This site on the chromosomal replication initiator DnaA C-terminal domain-containing protein from Sphingomonadaceae mixes nonpolar side chains with charged ones and with glycines, across several helices and their connecting loops. A binder has to cover the greasy patches without stripping water from charges that it cannot pair.

Target sequence: MDDLFPTQQIDRYASPQSLAEVTRAPVEVCKLIFEMGGCREGVEIIRSNARDMIVCEQRHAISWVARNYIGATFEQIGRALNLDHSVIVRSYARARLLRKMDPDFVDMSDRLSASVRRGTVQRTAARRGRL

Starting nanobody (VHH) sequence: QVQLQESGGGLVQPGGSLRLSCAASGRTSNIYYMSWFRQAPGKEREFVAVAFWRGGSTFYADSVQGRFTVSRDDAKNTVYLQMNSLKPEDTAVYYCAIAILRGYFIEDFYWGQGTQVTVSS

Folding the sequences together gives this model.
Amino acid sequence: MDDLFPTQQIDRYASPQSLAEVTRAPVEVCKLIFEMGGCREGVEIIRSNARDMIVCEQRHAISWVARNYIGATFEQIGRALNLDHSVIVRSYARARLLRKMDPDFVDMSDRLSASVRRGTVQRTAARRGRL
Amino acid sequence: QVQLQESGGGLVQPGGSLRLSCAASGRTSNIYYMSWFRQAPGKEREFVAVAFWRGGSTFYADSVQGRFTVSRDDAKNTVYLQMNSLKPEDTAVYYCAIAILRGYFIEDFYWGQGTQVTVSS
Repeated sequence: MDDLFPTQQIDRYASPQSLAEVTRAPVEVCKLIFEMGGCREGVEIIRSNARDMIVCEQRHAISWVARNYIGATFEQIGRALNLDHSVIVRSYARARLLRKMDPDFVDMSDRLSASVRRGTVQRTAARRGRL
Repeated sequence: QVQLQESGGGLVQPGGSLRLSCAASGRTSNIYYMSWFRQAPGKEREFVAVAFWRGGSTFYADSVQGRFTVSRDDAKNTVYLQMNSLKPEDTAVYYCAIAILRGYFIEDFYWGQGTQVTVSS
């Protein structure tokens, strides 16, 4: 192992910004993942190939919120979640079904979308203040 | 809060086996998962395995898939890591972690103090 700067290993899971930089996904999508995962470990598991029902529903909710409230493409969401975009298409479709049939999923995805609206307002102001 | 007690580490020859245990005590309702991480000297801590509480699914890092098995004892809030076909590259401090869920969001994480596993000739 020979990194140019090995003592400061780049930790893609240190923050939403670090993840966005490594994956080239929108930072807003990465923030959704951190909101659901809680911390570095949780984010790592969401981005893994774990097939637990709750992890899968978290990915469905992230995909739905990212598409509808951030406007991210399925490819961008796929990079953030470490999944092929075709998987994201199916996750989005599943989320739409779950929102019609599962009150707990509705509550989860509404809470997640609320975090985007709060972050979107703050982020939009910061971006525009720079320009 | 939650305390994690790890045990079962030690010295083993390549090709050997060890079984690690991690018992959770304290407030342990709503466990989402318990997991194992490891950290070799001079390296970043890395994921090893996870056992989810609801549904009972497990997931492994590629480097240990097929050699390690995570299992759990719900009555004791304990997770085990059976490590077979051990290699020198598996030498590390192994840490247990627990994630506590509220709804679909992770509320808290706790880490154990770690147990040393050394695989050497």

The structures and binding effects described here may be plausible, but they were predicted and not measured. Each candidate was made from, and compared with, the best design up to that point, called the reference. Numbering is sequential along each chain and follows no antibody scheme.

## Candidate 1: F52Y

The edit added a hydroxyl to Phe52 in the binder's CDR2, whose ring lay against target Ile45, Ala50, Asp52 and Val55. The calculation disfavored it, and the starting design remained the reference. The candidate could not be placed on the target with confidence. One possible reason is that this largely nonpolar patch had neither room nor a well-placed partner for the hydroxyl.

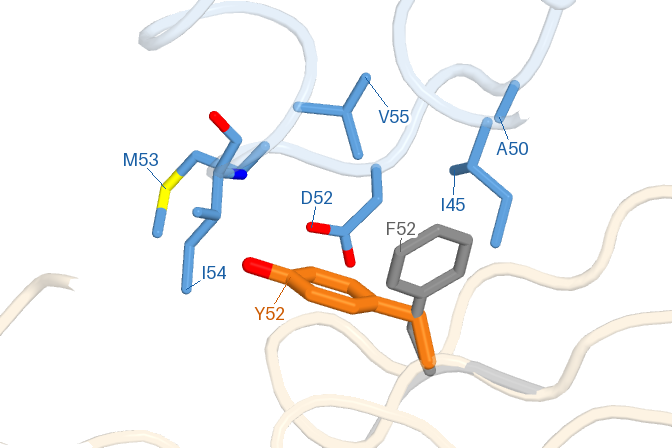
F52Y laid onto the earlier pose, with the old side chain in gray, the new one in orange and target residues, including Ile45, Ala50, Asp52 and Val55, in blue. Throughout, dashed lines are the polar contacts of just the one model drawn; the text goes by what most predictions agree on, which may be fewer bonds.

## Candidate 2: E107D

Binder Glu107, in CDR3, had no steady contact with the target. Shortening it to aspartate left predicted stability about the same, and the edit was not kept. Asp107 found no lasting partner either, so retaining the charge on a shorter side chain probably changed little.

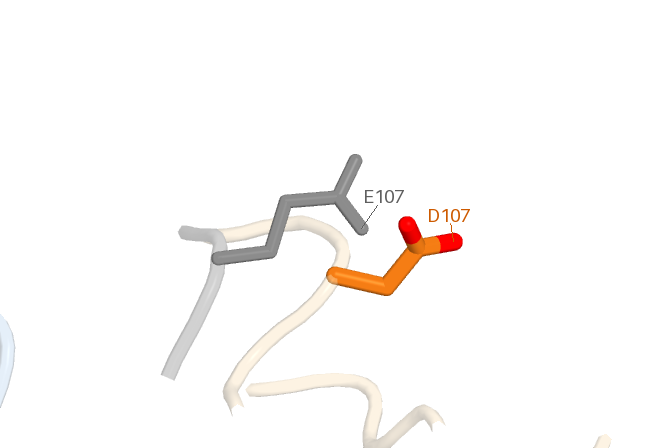
E107D, with no target residue near enough to draw.

## Candidate 3: F52R

Arginine replaced the binder's Phe52 ring over target Ile45, Ala50, Asp52 and Val55. This was predicted to destabilize the complex, so phenylalanine stayed. No reliable pose emerged. Arginine could in principle pair with target Asp52, but any such attraction apparently failed to repay the lost nonpolar packing.

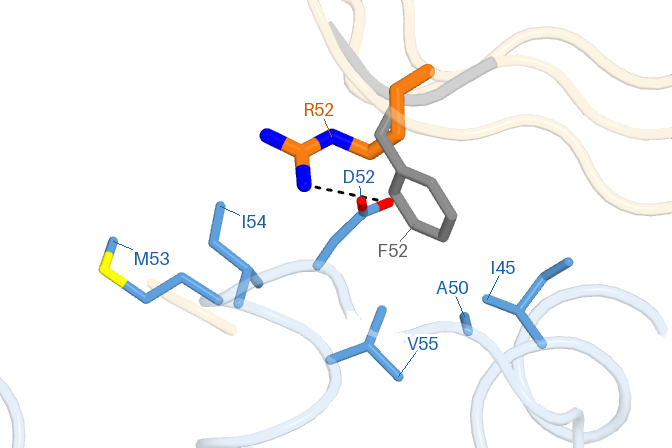
F52R near target Ile45, Ala50, Asp52 and Val55.

## Candidate 4: D108S

This edit exchanged CDR3 Asp108, which made no persistent target contact, for a small neutral serine. It was favored by the calculation, and the candidate became the reference. Ser108 made no steady contact either, so the contacts did not explain the gain. Removing a negative charge near a site rich in acidic residues may have helped, as may a change in the loop's preferred shape.

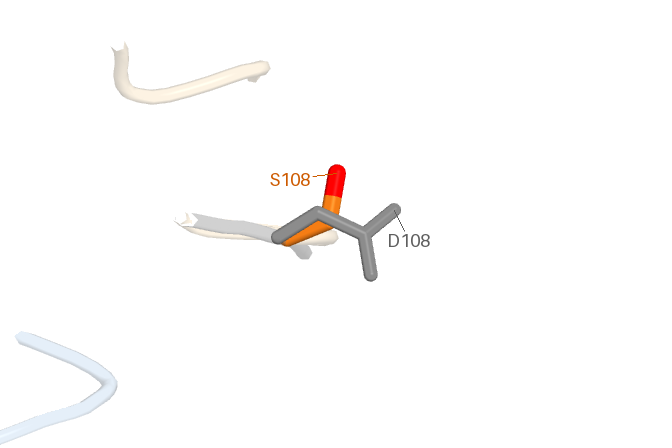
D108S, with no target residue within drawing distance.

## Candidate 5: F52D

With Ser108 in place, aspartate replaced binder Phe52, which rested on target Ile45, Ala50, Asp52 and Val55. The calculation strongly disfavored the edit, and it was dropped. There was no trustworthy pose to inspect, but a short carboxylate would cover little of the patch and could repel the target's own Asp52.

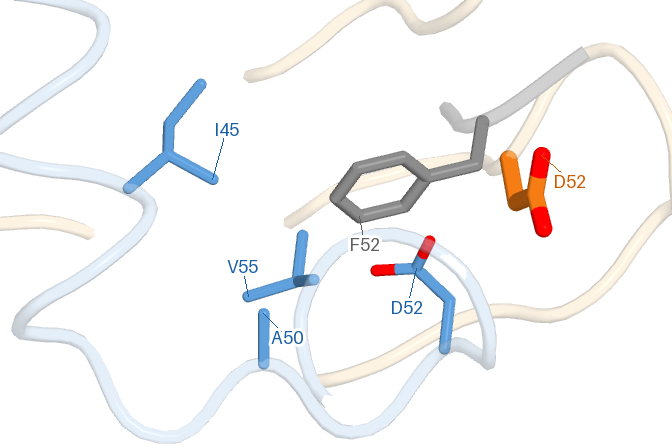
F52D beside target Ile45, Ala50, Asp52 and Val55.

## Candidate 6: F52K

Here a flexible, positively charged lysine took the place of binder Phe52 against target Ile45, Ala50, Asp52 and Val55. A large destabilization was predicted, and the reference stood. The binding geometry was again uncertain. With both signs of charge disfavored, the patch seemed to respond more to nonpolar coverage than to charge pairing.

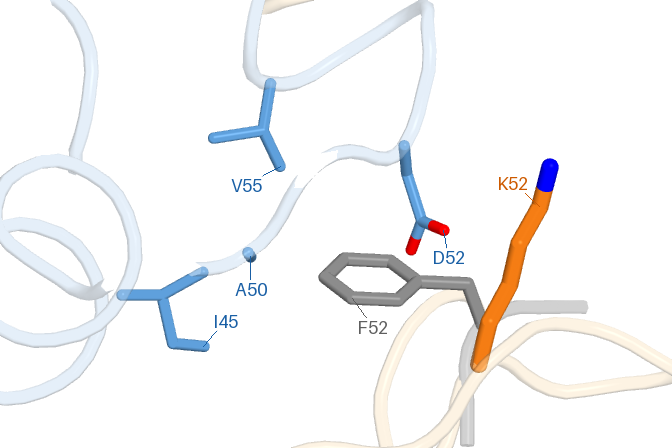
F52K with target Ile45, Ala50, Asp52 and Val55.

## Candidate 7: F52Y with Ser108

Tyrosine was tried again at binder position 52, where phenylalanine still touched target Ile45, Ala50, Asp52 and Val55. Against the D108S reference it was strongly disfavored by the calculation and was discarded. Once more no dependable pose was found. A penalty in both backgrounds suggested that keeping the ring was not enough if it carried a polar group.

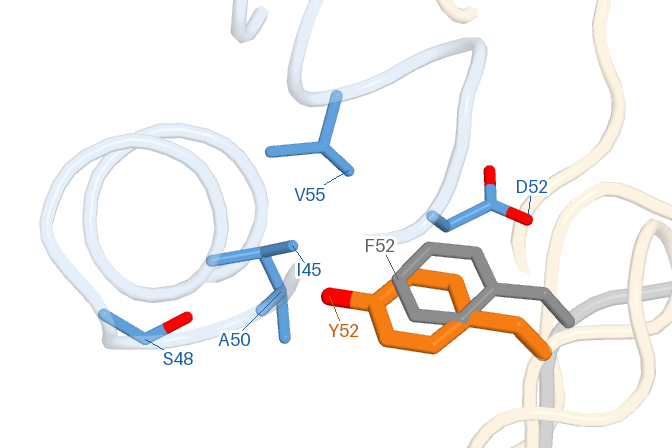
F52Y among target Ile45, Ser48, Ala50, Asp52 and Val55.

## Candidate 8: Y32G

In CDR1, binder Tyr32 leaned on target Ile54 and hydrogen-bonded to target Gln58. Removing its side chain was predicted to stabilize the complex, making Y32G+D108S the reference.

Gly32 only grazed Ile54, and binder Tyr104 lost its contact with target Asp104. In exchange, binder Phe47 reached target Ile45, and binder Ser57 formed a hydrogen bond to target Asp52. Less bulk or a freer backbone may have let the nanobody settle differently, outweighing the contacts it gave up.

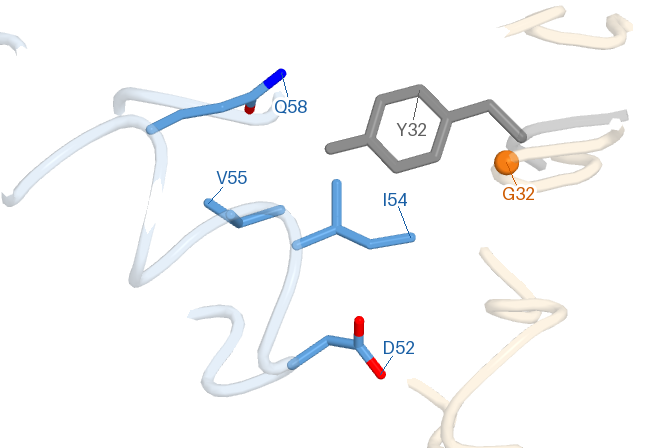
Y32G near target Asp52, Ile54, Val55 and Gln58.

## Candidate 9: Y33D

The neighboring CDR1 residue, Tyr33, lay against target Ile45 and was changed to aspartate. The edit was predicted to destabilize the complex greatly and was not carried forward. The candidate had no well-defined placement. The likely cost was trading a ring that covered an isoleucine for a charge that prefers water.

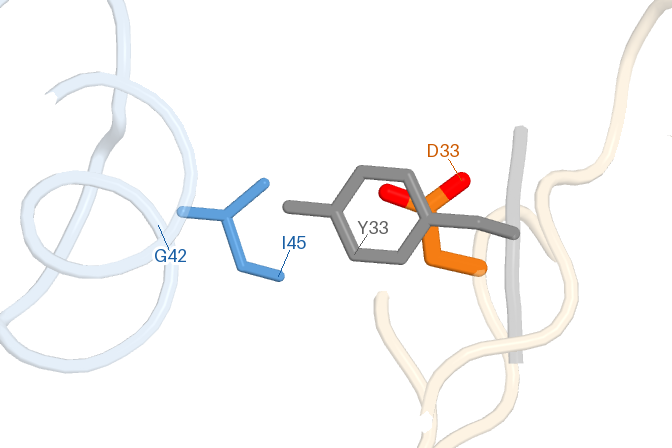
Y33D beside target Gly42 and Ile45.

## Candidate 10: F52M

Methionine, nonpolar but flexible, replaced binder Phe52, which in this reference contacted target Ala50, Asp52 and Val55. The calculation disfavored it by a wide margin, leaving the reference unchanged. Met52 touched target Ile45, Asp52 and Val55, and the binder shifted on the target. Nonpolar character alone thus appeared insufficient, and the flat, rigid ring may have helped set the pose.

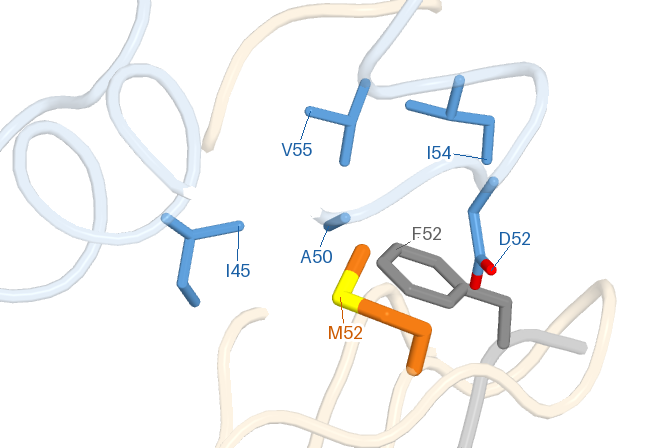
F52M among target Ile45, Ala50, Asp52, Ile54 and Val55.

## Candidate 11: I106V

Binder Ile106 in CDR3 sat against target Gly37, and valine shortened it by one carbon. The calculation strongly favored this edit, and Y32G+I106V+D108S became the reference.

Val106 lay against both target Gly37 and Gly38, and its backbone hydrogen-bonded to that of target Met36. Binder Phe105 also gained contact with target Glu35. Glycines leave the target's main chain exposed, so a smaller side chain probably let the two backbones approach closely enough to bond.

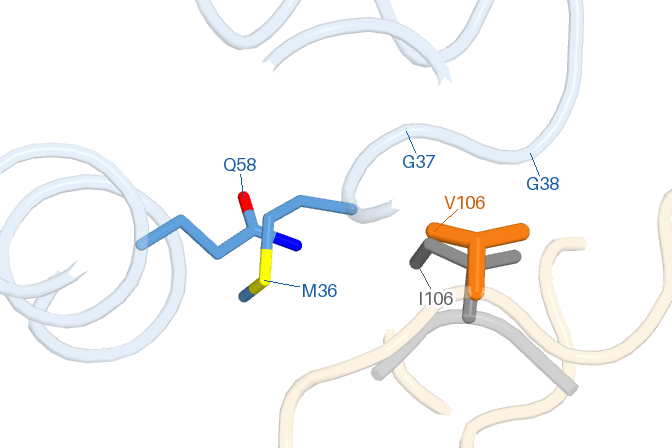
I106V with target Met36, Gly37, Gly38 and Gln58.

## Candidate 12: F59K

Lysine replaced CDR2 Phe59, whose ring spanned the target loop residues Ser48, Asn49 and Ala50. The complex was predicted to be much less stable, so Phe59 was retained. Lys59 reached only Asn49, suggesting that a narrow, charged chain could not cover the loop as the ring had. A close approach of like charges, binder Glu44 and target Asp11, also disappeared, but any relief was evidently too small to compensate.

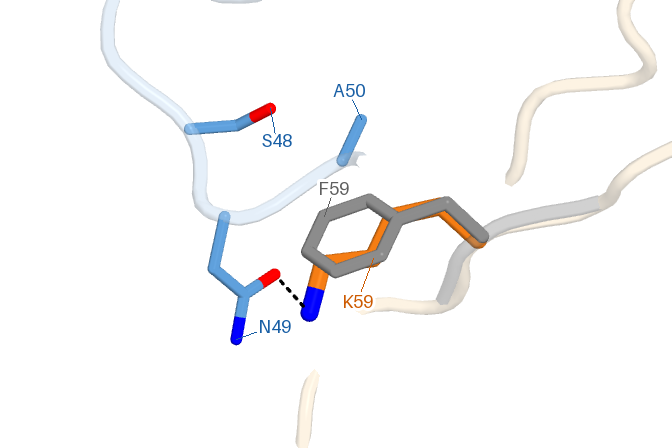
F59K beside target Ser48, Asn49 and Ala50.

## Candidate 13: Y104F

This edit removed the hydroxyl from CDR3 Tyr104, which touched target Glu57 and Met108 and made a backbone hydrogen bond to target Gln58. The calculation had no clear preference, and tyrosine stayed. Phe104 preserved those interactions and added contact with target Ile54, implying that the hydroxyl contributed little on balance.

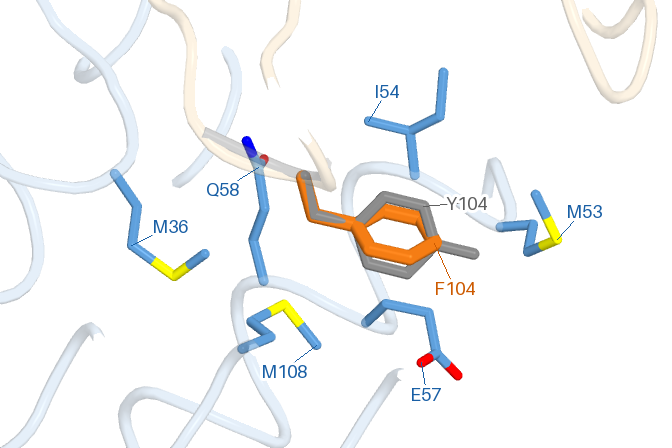
Y104F near target Ile54, Glu57, Gln58 and Met108.

## Candidate 14: G56Y

Gly56 in CDR2, which just brushed target Asp52, was replaced by tyrosine. Predicted stability was essentially unchanged, and the edit was not adopted. Tyr56 made no consistent target contact, so its added bulk probably lay outside the interface.

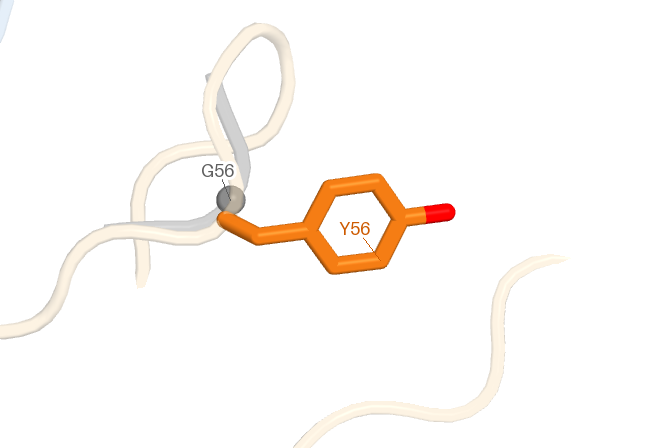
G56Y, with no target residue close enough to show.

## Candidate 15: F52H

Histidine put a smaller, polar ring where binder Phe52 met target Ile45, Ala50, Asp52 and Val55. It was heavily disfavored by the calculation, and the reference held. No pose could be assigned confidently. Together with the other replacements, this suggested that the position needed both a ring's shape and a fully nonpolar surface.

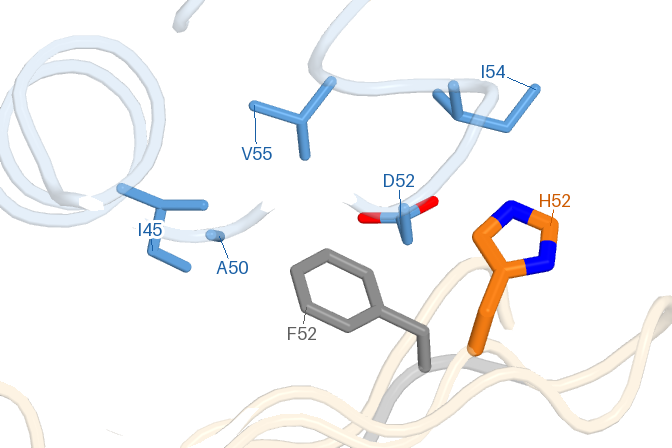
F52H among target Ile45, Ala50, Asp52, Ile54 and Val55.

## Candidate 16: G32P

Proline replaced CDR1 Gly32, which made only glancing contact with target Ile54. The edit was predicted to destabilize the complex, and glycine was kept.

Pro32 touched Ile54 just as lightly, but contacts changed elsewhere. In the binder's framework, Glu44 came against target Asp11, while Arg45 and Phe47 gained backbone hydrogen bonds to target Arg40 and Glu44, respectively. In its loops, Phe52 lost target Ile45, Phe59 lost target Ser48, and Leu101 lost target Ile54. Proline's restricted backbone may have tilted the binder, trading loop packing for less useful framework contacts.

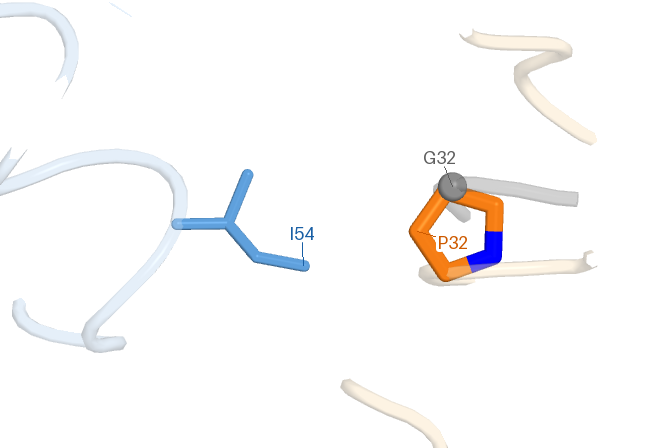
G32P beside target Ile54.

## The resulting design and its interface

The best design was candidate 11, Y32G+I106V+D108S. The calculation strongly favored it over the start, and its interface was predicted with confidence.

Final sequence: QVQLQESGGGLVQPGGSLRLSCAASGRTSNIGYMSWFRQAPGKEREFVAVAFWRGGSTFYADSVQGRFTVSRDDAKNTVYLQMNSLKPEDTAVYYCAIAILRGYFVESFYWGQGTQVTVSS

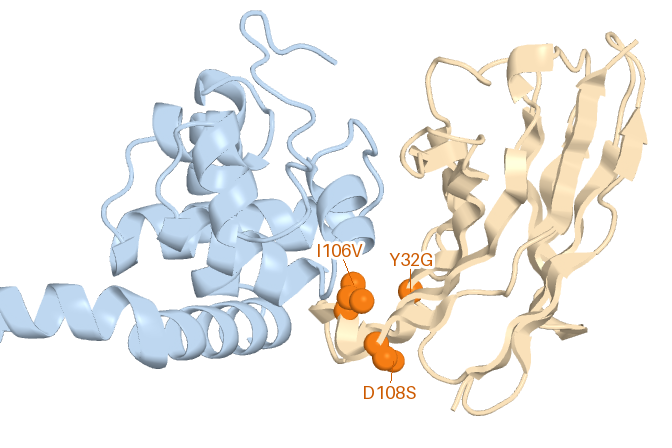
The whole final complex, with the target in pale blue, the binder in pale orange and the side chains that differ from the start as orange spheres.

The predictions favored aromatic coverage of the target from Ile45 to Val55. On the binder, that meant Tyr33 over target Ile45, Phe59 along the target's Ser48 to Ala50 loop, and above all Phe52, where charged, polar aromatic and flexible nonpolar replacements were all disfavored. Positions 33 and 59 were each tested with only one charged residue, so their needs were less sharply defined.

In CDR3, either tyrosine or phenylalanine served at position 104, Phe105 covered a patch that included target Met36, Met108 and Leu112, and the compact Val106 suited the target's glycines. Binder Phe37, Phe109 and Trp111 gathered around target Glu41, and binder Glu44 formed a salt bridge with target Arg40, although these four and Phe105 were never edited. Two close pairs of like charges also remained: binder Glu44 with target Asp11, and binder Arg102 with target Arg111.

Overall, the predictions favored keeping the packing rings and using glycine at binder position 32, valine at 106 and a neutral serine at 108. They argued against tyrosine or proline at 32, against any tested departure from Phe52, and against putting a charge in place of the rings at 33 and 59.